Substitutions in a minibinder against a PD-(D/E)XK nuclease superfamily protein

The target was a protein of the PD-(D/E)XK nuclease superfamily, or possibly one domain of it, with this sequence: MAKLPEAVFHAFVLGLLANLRNVYEIRSNVEAGYGRADILMIPKTRTYSIGYIIEFKSVKREEDEDKASTAGLVQIKDNEYMAALLNAGVPGERIVKLTVTLKGKRVTVHKE

Its site was a largely hydrophobic surface formed by helical and strand residues, bordered by loops and polar side chains. The starting binder was a helical protein of 90 residues that met this surface mainly through helices 3 and 4: METIDEFIEKIKEILKKFGLPVDDELIKEIKKVLKEYENDAEKIGEKFQKVFGKFLKKNKKLGSEEDIESYIEAILRSMIALVNYLNQNQ

Here is the predicted structure of the unmutated complex.
Amino acid sequence: MAKLPEAVFHAFVLGLLANLRNVYEIRSNVEAGYGRADILMIPKTRTYSIGYIIEFKSVKREEDEDKASTAGLVQIKDNEYMAALLNAGVPGERIVKLTVTLKGKRVTVHKE
Amino acid sequence: METIDEFIEKIKEILKKFGLPVDDELIKEIKKVLKEYENDAEKIGEKFQKVFGKFLKKNKKLGSEEDIESYIEAILRSMIALVNYLNQNQ
């Protein structure tokens, strides 16, 4: 059974976020071949104060997704996103991270 | 939820929850994309981005900060239905 590329999920979610572009700066990144995509949402107005980091990860086997051999890369990207939100005036307590994990046909969403 | 109708109902639920109109033309465009590109998931994603963008950019009512988080979570959950539909047809 073929796996859907992360770019499809990324484009689908970006489409449904379109009404938020007036109040959020939306940055996206797709790393083809690594099985991940990211969306960063930075508030542009004072109406909304929470920043969002949305990560899409693909796990090719039933391996523990918390044991990622890519943990170092995740840490670097998280630090970059955190810095961007902090520089935009979003403090750490107002940052919400949502991780969508694709494992075969199974999709899970985790909030941090 | 593995059918076009089930996916469409999930989309309608999102729109209603956030005070957005459930526009018959939008629904027609979504069905058209799913039927025309059923074996091309990348093309479906590209077309959905345009279809939702066109419809949603003229609608600015977004609600409270809690509504934004709920909206994002509902979008992510609706992705499960899309995945199931596409896997059934790929």
């Amino acid at each position: 059974m073929a796996k859907l590329p992360e770019a499809v999920f990324h484009a689908f979610v970006l489409g449904l976020l379109a009404n938020l572009r007036n109040v959020y700066e939306i940055r996206s990144n797709v790393e083809a071949g690594y099985g991940r995509a990211d969306i960063l949402m930075i508030p542009k107005t004072r109406t909304y104060s929470i920043g969002y980091i949305i990560e899409f990860k693909s796990v090719k086997r039933e391996e523990d997704e918390d044991k990622a051999s890519t943990a170092g890369l995740v840490q670097i990207k998280d630090n970059e996103y955190m810095a961007a939100l902090l520089n935009a005036g979003v403090p750490g307590e107002r940052i919400v991270k949502l991780t969508v994990t694709l494992k075969g046909k199974r999709v899970t969403v985790h909030k941090e | 939820m593995e059918t076009i109708d089930e996916f469409i109902e999930k989309i309608k639920e999102i729109l209603k929850k956030f005070g957005l109109p459930v526009d018959d033309e939008l629904i027609k465009e979504i069905k058209k994309v799913l039927k025309e590109y059923e074996n091309d998931a990348e093309k479906i994603g590209e077309k959905f981005q345009k279809v939702f963008g066109k419809f949603l950019k003229k609608n600015k009512k977004l609600g409270s900060e809690e509504d934004i988080e709920s909206y994002i979570e509902a979008i992510l959950r609706s992705m499960i239905a899309l995945v199931n539909y596409l896997n059934q047809n790929q």

All structures and binding outcomes here were computed from models, not measured. Each candidate was made from the best design so far, the incumbent, and compared with it.

1. The first candidate combined F52T and E69D. Binder Phe52, in helix 3, had rested on target Gly15 and Leu16, while Glu69, in helix 4, lay against target Tyr52 and formed a salt bridge with Lys111. The pair was predicted to reduce affinity and was dropped. The complex could not be placed reliably, so lost aromatic packing and a shorter reach to the lysine were only plausible causes.

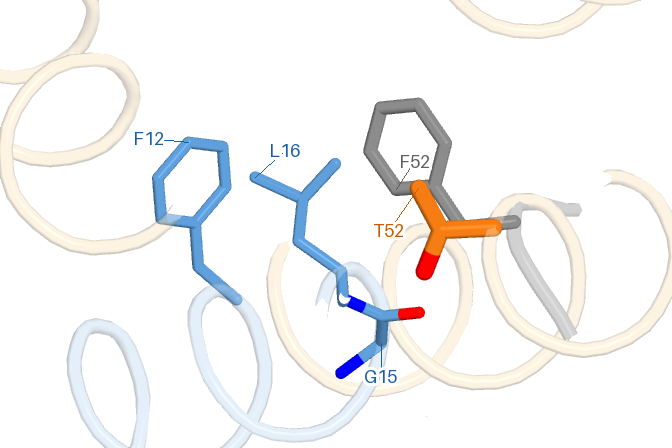
F52T near target Phe12, Gly15 and Leu16, with the variant laid onto the earlier pose, the old side chain gray, the new one orange and target residues blue. Each close-up shows one of several predicted models, with close polar atoms joined by dashes; the discussion ignores those that don't recur across predictions.

2. N87L replaced a helix 4 asparagine that had leaned on target Lys105. The modelling suggested essentially unchanged binding, and the starting design stayed. Leu87 found no lasting partner; elsewhere, binder Leu82 gained target Val8 and binder Leu76 lost Val13. The asparagine's contact apparently contributed little in this pose.

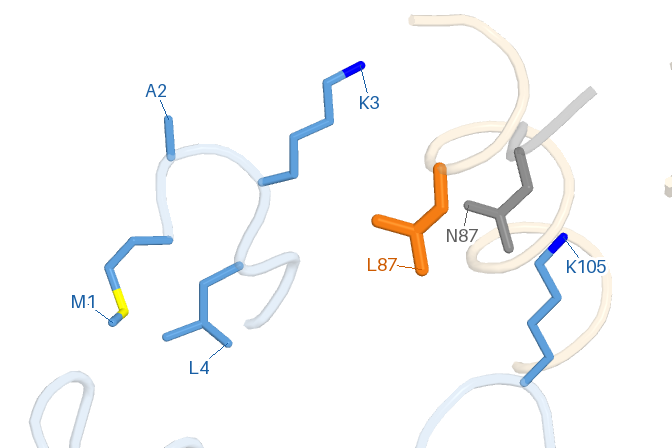
N87L with target Met1, Ala2, Lys3, Leu4 and Lys105.

3. L62R changed a loop leucine that had packed against target Asn19 and Leu20, and E69F changed the glutamate beside target Tyr52 and Lys111. Together they were expected to leave the binder holding less tightly, and were not kept. No dependable pose emerged. Both candidates that altered Glu69 had fallen behind, consistent with a useful salt bridge, but each carried a second substitution.

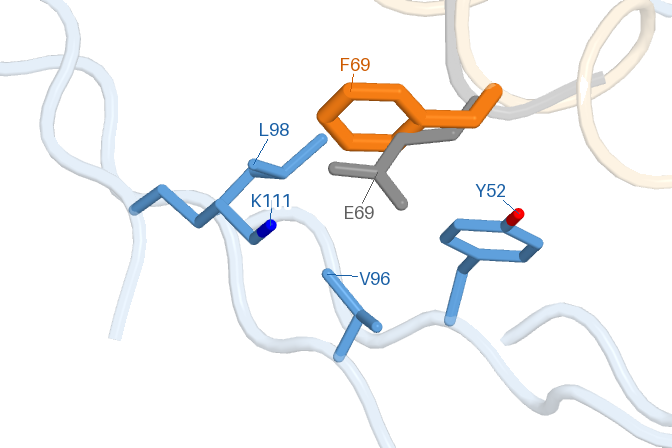
E69F with target Tyr52, Val96, Leu98 and Lys111.

4. Y71F removed the hydroxyl from a helix 4 tyrosine that had hydrogen-bonded to the backbone of target Leu16 and touched Leu20. Predicted binding was comparable, so the tyrosine stayed. Phe71 settled against target Leu16, and binder Arg77 picked up Val109. The new packing may have offset the missing hydrogen bond.

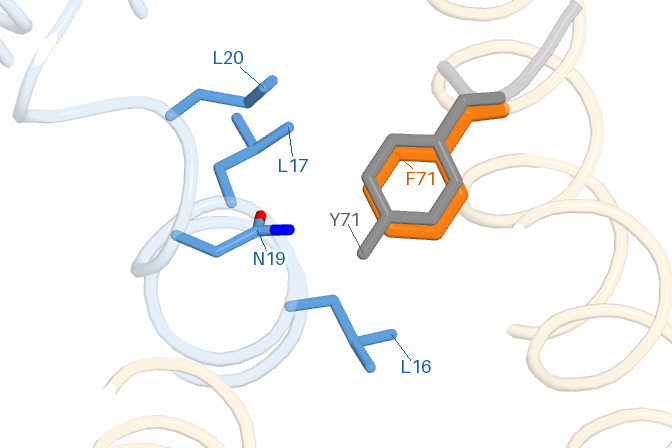
Y71F with target Leu16, Leu17, Asn19 and Leu20.

5. E42K and L82D came together. Glu42, in helix 3, had only grazed target Val8, whereas Leu82, in helix 4, sat against target Phe12. I read the prediction as a large loss for binding, and the candidate was discarded. There was no trustworthy pose to inspect. Burying a carboxylate beside an aromatic ring would probably be costly, though the charge reversal could also have contributed.

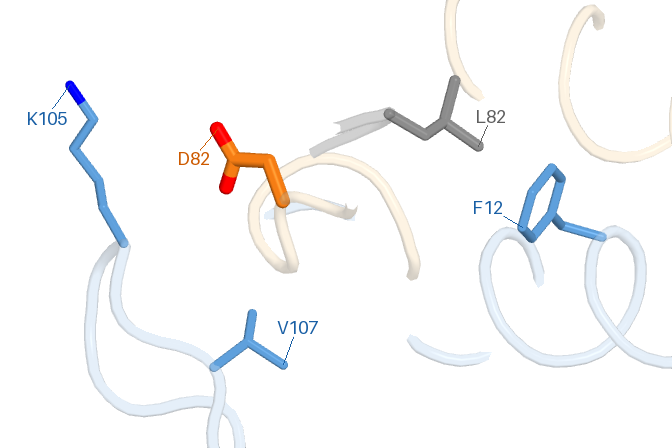
L82D near target Phe12, Lys105 and Val107, with the variant laid onto the earlier pose.

6. L20I altered a binder loop residue with no consistent target contact, and E73F replaced a helix 4 glutamate that just reached target Leu98 and Lys111. The computed effect was favorable, and this candidate became the incumbent. Phe73 packed against both residues, while binder Ile72 and Leu76 gave up Leu98; Ile20 only brushed target Asn19. A ring plausibly suited the leucine and the lysine's aliphatic stem better than a carboxylate, although neither substitution was tested alone.

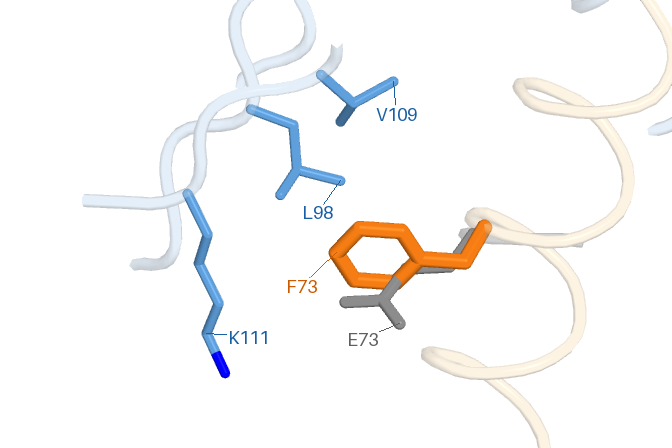
E73F with target Leu98, Val109 and Lys111.

7. I75V and L86I both lay in helix 4. Ile75 had nestled among target Val13, Leu16 and Leu17, and Leu86 had skimmed target Val8 and Phe9. In the modelled complex the pair enhanced affinity, and both were carried forward. Val75 kept the same partners, Ile86 met target Leu4, and binder Tyr71 lost its packing with target Leu20. The helix may have seated more comfortably, but the contacts did not show which substitution mattered.

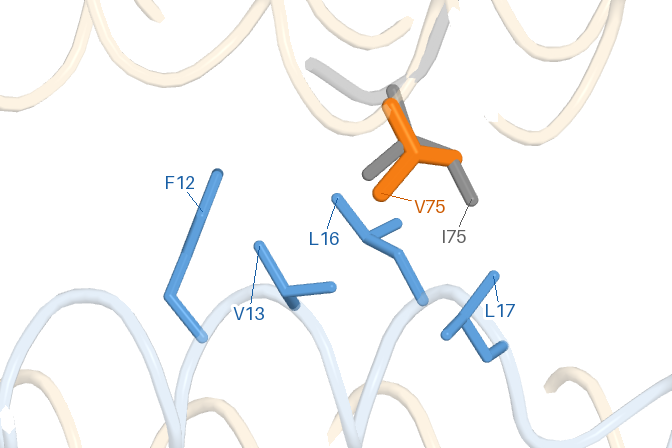
I75V with target Phe12, Val13, Leu16 and Leu17.

8. E42Y replaced the glutamate that by now rested on target Val8, and I80A shortened a helix 4 residue lying against target Val107. The calculation suggested better binding, and both entered the incumbent. Tyr42 lay against target Leu4 and Ala7, and Ala80 still reached Val107. The ring may have covered that nonpolar patch better, while a methyl group seemed sufficient opposite the strand; their contributions could not be separated.

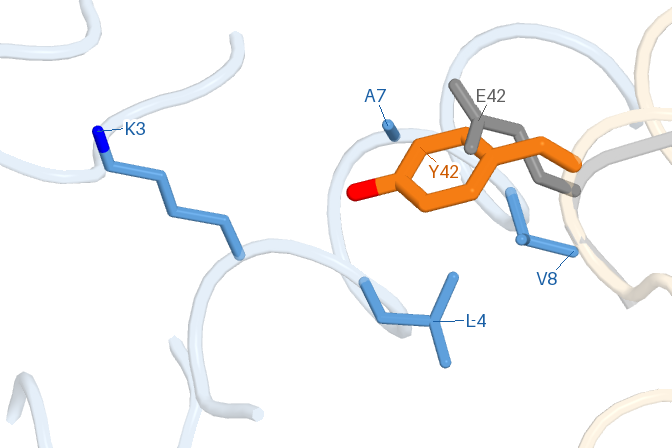
E42Y with target Lys3, Leu4, Ala7 and Val8.

9. K61S and S78A changed two lightly engaged residues. Lys61, in a loop, had brushed target Asn19, Val23, Thr47 and Tyr48, and Ser78, in helix 4, had grazed target Phe12 and Leu16. The binder was expected to hold about as tightly, and neither was adopted. Ser61 retained only a glancing contact with Asn19, and Ala78 packed against Phe12. Gains and losses elsewhere, including binder Leu76 leaving target Val13 and Ile54, may have cancelled out.

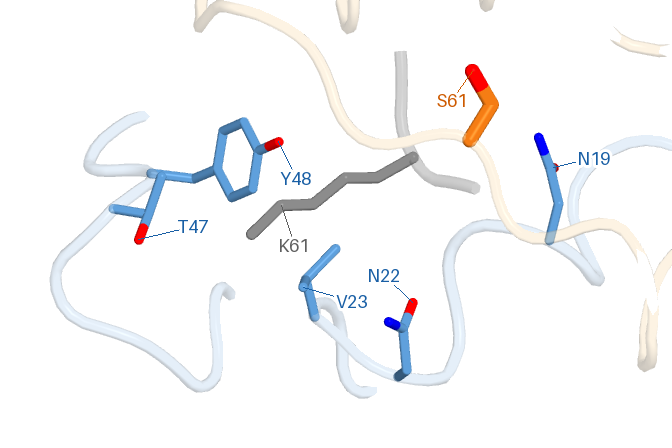
K61S with target Asn19, Asn22, Val23, Thr47 and Tyr48.

10. Y42E restored glutamate where tyrosine had covered target Leu4 and Ala7, and F52M replaced the ring lying on target Phe12, Gly15 and Leu16. With both made, binding was predicted to be much poorer, and the incumbent stood. Glu42 scarcely reached target Val8, and Met52 kept Gly15 and Leu16 but not Phe12. Removing both rings probably weakened the packing of helix 3.

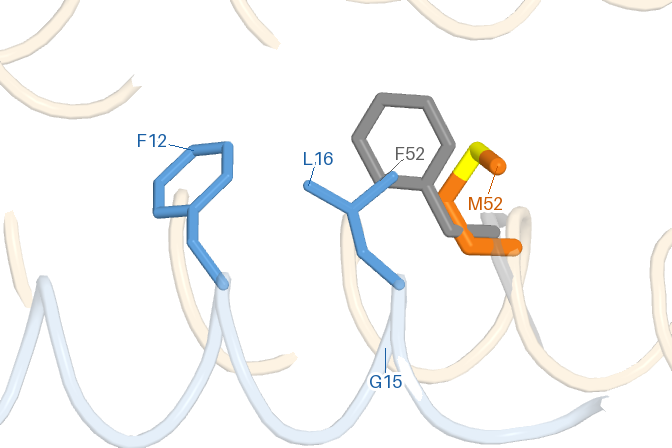
F52M with target Phe12, Gly15 and Leu16.

11. I20R changed the binder loop residue that brushed target Asn19, and Y42N changed the tyrosine on target Leu4 and Ala7. The prediction amounted to a large loss for binding, so neither was kept. Arg20 still only brushed Asn19, Asn42 held Leu4 alone, and binder Leu56 lost target Ala18 and Asn19. This again hinted that position 42 benefited from a large ring, although the arginine could have shared the blame.

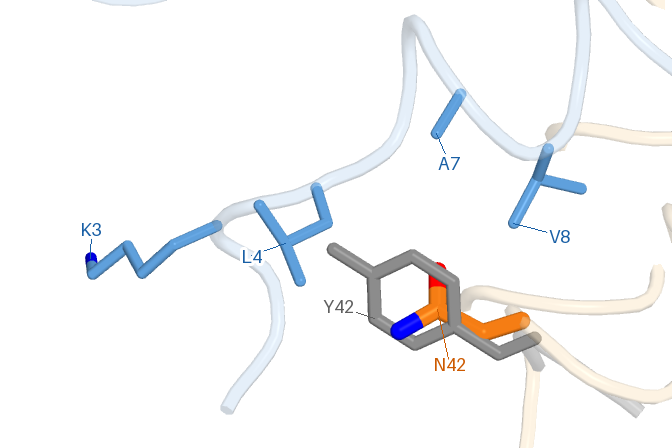
Y42N with target Lys3, Leu4, Ala7 and Val8.

12. F18Y added a hydroxyl to a helix 1 residue that had no persistent contact with the target. Its predicted effect was favorable, and it joined the incumbent. Tyr18 made no lasting contact either, but the pose shifted: target Phe12 left binder Phe7, Ile11 and Phe48 for Tyr42, Glu46 and Gln49. The benefit was presumably indirect, perhaps through packing among the binder's helices; the contacts did not reveal how.

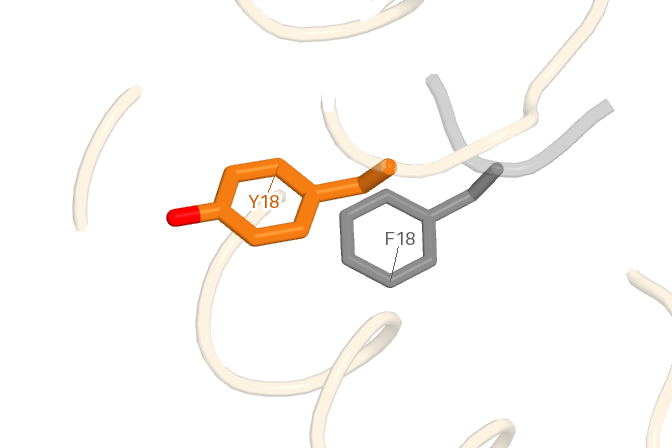
F18Y, with the old binder laid onto the new pose and no target residue close enough to draw.

13. L76F and N84S were both in helix 4. Leu76 had occupied a pocket of target Val13, Ile54, Leu98, Val100 and Val109, and Asn84 had hydrogen-bonded to the backbone of target Val107. The variant reduced modelled affinity and was set aside. Phe76 gained target Phe9 and Phe56 but lost Leu98, and binder Val75 came off Leu17. Ser84 lacked the hydrogen bond and merely grazed target Lys105. Either crowding or the missing bond could have been responsible.

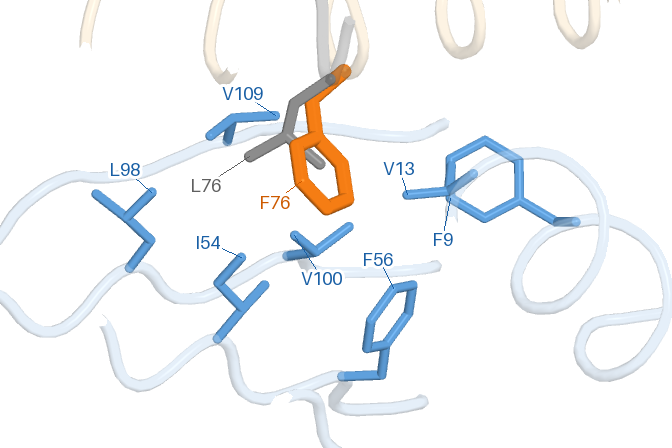
L76F with target Phe9, Val13, Ile54, Phe56, Leu98, Val100 and Val109.

14. N87Q and Q90L altered the binder's C-terminal end. Asn87 had packed against target Lys105 and hydrogen-bonded to its backbone, and Gln90 had rested on target Lys3. The modelling suggested far poorer binding, and the pair was dropped. Gln87 still touched Lys105 but bonded to the backbone of target Gly104, while Leu90 had no stable partner. The pose shifted, returning target Phe12 to binder Phe7, Ile11 and Phe48, so the original polar residues may have helped hold the newer arrangement.

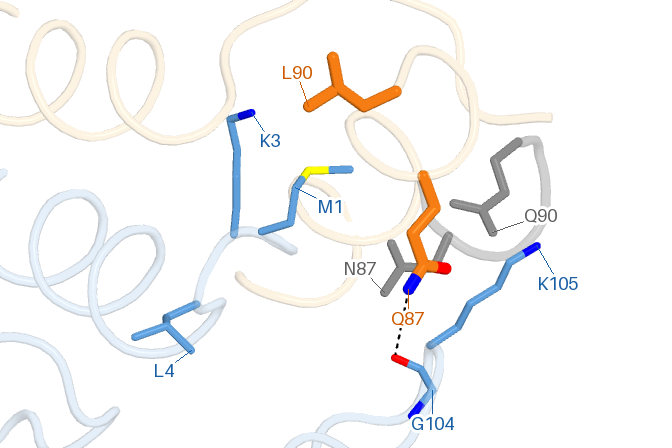
N87Q and Q90L with target Met1, Lys3, Leu4, Gly104 and Lys105.

15. E65D and I72V shortened two side chains early in helix 4. Glu65 had touched target Tyr48 and Ile50 and hydrogen-bonded to the side chain and backbone of Ser49; Ile72 had lain on target Met41 and Tyr52. Binding was expected to be comparable, and the incumbent remained. Asp65 kept those interactions and added packing with Ser49 and a salt bridge to target Arg94, while Val72 lost Tyr52. The effects may have balanced.

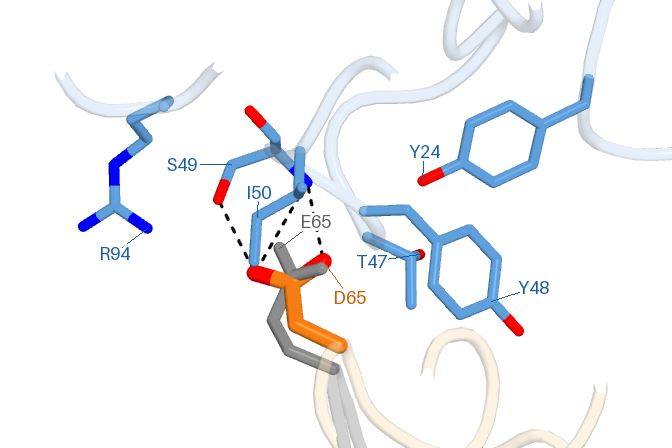
E65D with target Tyr24, Thr47, Tyr48, Ser49, Ile50 and Arg94.

16. D40Y and L62F put aromatic rings into binder loops. Asp40 had no regular target partner, whereas Leu62 touched target Leu20 and hydrogen-bonded through its own backbone to Tyr48. I took the computed result as a large loss for binding, and neither went forward. Tyr40 remained unengaged and Phe62 kept the leucine's contacts, so the local interactions explained little. The pose shifted, however, and the separation of binder Tyr42 and Glu46 from target Phe12 may have mattered.

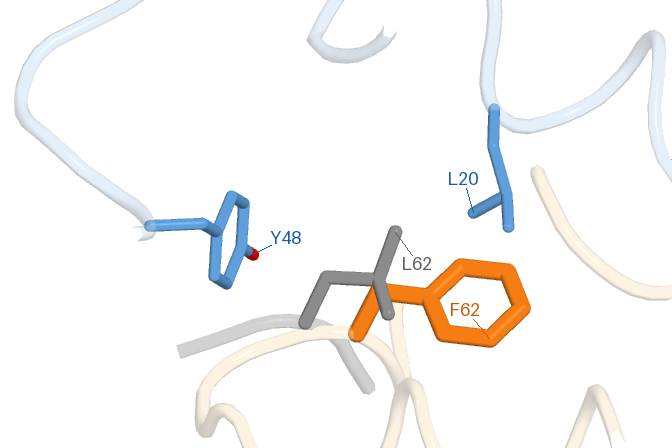
L62F with target Leu20 and Tyr48.

17. L76G removed the side chain from the pocket between target Val13 and the strands, and M79L replaced a helix 4 methionine touching target Phe9, Phe12, Val13 and Leu16. The prediction was unfavorable, and the incumbent was retained. Leu79 preserved those contacts, but Gly76 hardly reached target Phe9 and Val109, and binder Val75 lost Leu17. An emptied pocket and glycine's low helix propensity seemed the likelier causes, though M79L could not be cleared.

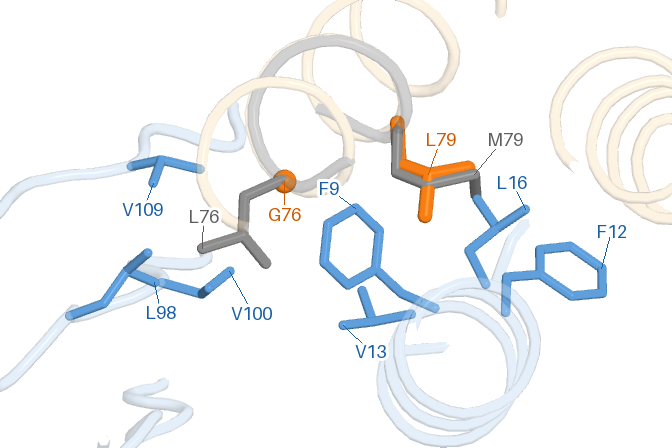
M79L and L76G with target Phe9, Phe12, Val13, Leu16, Leu98, Val100 and Val109.

18. N39W changed a binder loop residue without a settled target contact, and L76A trimmed the leucine in that same pocket. Computed affinity fell sharply, and the candidate was rejected. Trp39 found no partner, Ala76 held only target Leu98, and binder Phe73 and Val75 lost target Val109 and Leu17, respectively. An underfilled pocket was again plausible, but did not explain why this candidate fared worse than the one with glycine; the tryptophan may have carried its own cost.

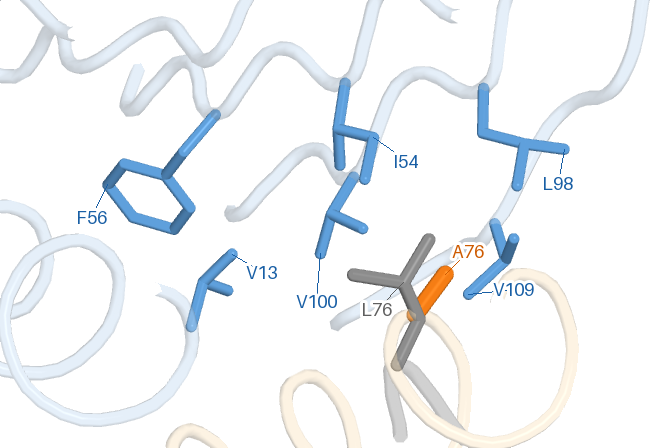
L76A with target Val13, Ile54, Phe56, Leu98, Val100 and Val109.

19. Q49E put a charge on a helix 3 residue that had lain against target Phe12 and Leu16, and Q90V replaced the glutamine on target Lys3. The calculation suggested poorer binding, and neither was kept. Glu49 moved to target Ala11 and Leu14, Val90 made no sustained contact, and the pose shifted, handing target Phe12 back to binder Phe7, Ile11 and Phe48. Either a charge beside nonpolar residues or the lost terminal contact might have prompted the move.

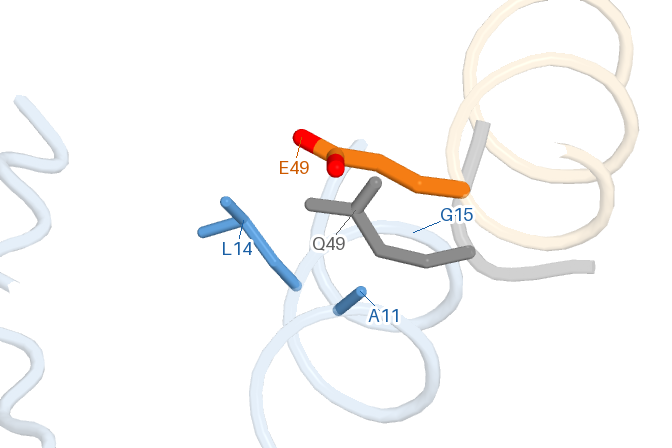
Q49E near target Ala11, Leu14 and Gly15, with the old binder laid onto the new pose.

The best design overall was candidate 12, which carried F18Y, L20I, E42Y, E73F, I75V, I80A and L86I. It was predicted to bind far better than the start, with a confidently modelled interface. Its sequence was: METIDEFIEKIKEILKKYGIPVDDELIKEIKKVLKEYENDAYKIGEKFQKVFGKFLKKNKKLGSEEDIESYIFAVLRSMAALVNYINQNQ

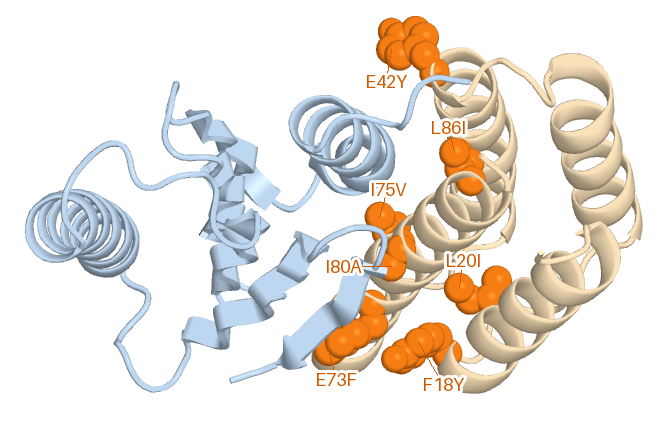
The whole final complex, with the target pale blue, the binder pale orange and the side chains that differ from the start as orange spheres.

The predictions favored a binder that laid a closely fitted hydrophobic face of helix 4 across the target's helix and strands. Binder Val75, Met79 and Val83 covered the helical stretch from target Phe9 to Leu17, while binder Ile68, Ile72, Phe73 and Ala80 faced the strands. More bulk was not always preferred: the improved candidates had a ring at position 73 but smaller side chains at 75 and 80. Leucine appeared to suit position 76, since candidates with phenylalanine, alanine or glycine all fell behind, though each had a second substitution.

On helix 3, the favored design had aromatic residues at 42 and 52 and an uncharged glutamine at 49, together covering target Val8, Phe12 and Leu16. That arrangement arrived with binder Tyr18, away from the interface, the only improvement traced to a single substitution. The rim was polar, with an acid at binder position 65 for target Ser49, Glu69 for target Lys111, Asn84 and Asn87 for the backbone of target Val107 and Lys105, and Gln90 against target Lys3. The hydroxyl of binder Tyr71 seemed dispensable, at least in the starting design.

On the evidence of paired substitutions, the predictions argued against new charges facing target Phe12 and Leu16, removal of the rings at binder positions 42 and 52, and resizing of Leu76. They also disfavored replacing binder Glu69 or Gln90, and adding arginine or bulky aromatic residues to the binder's loops.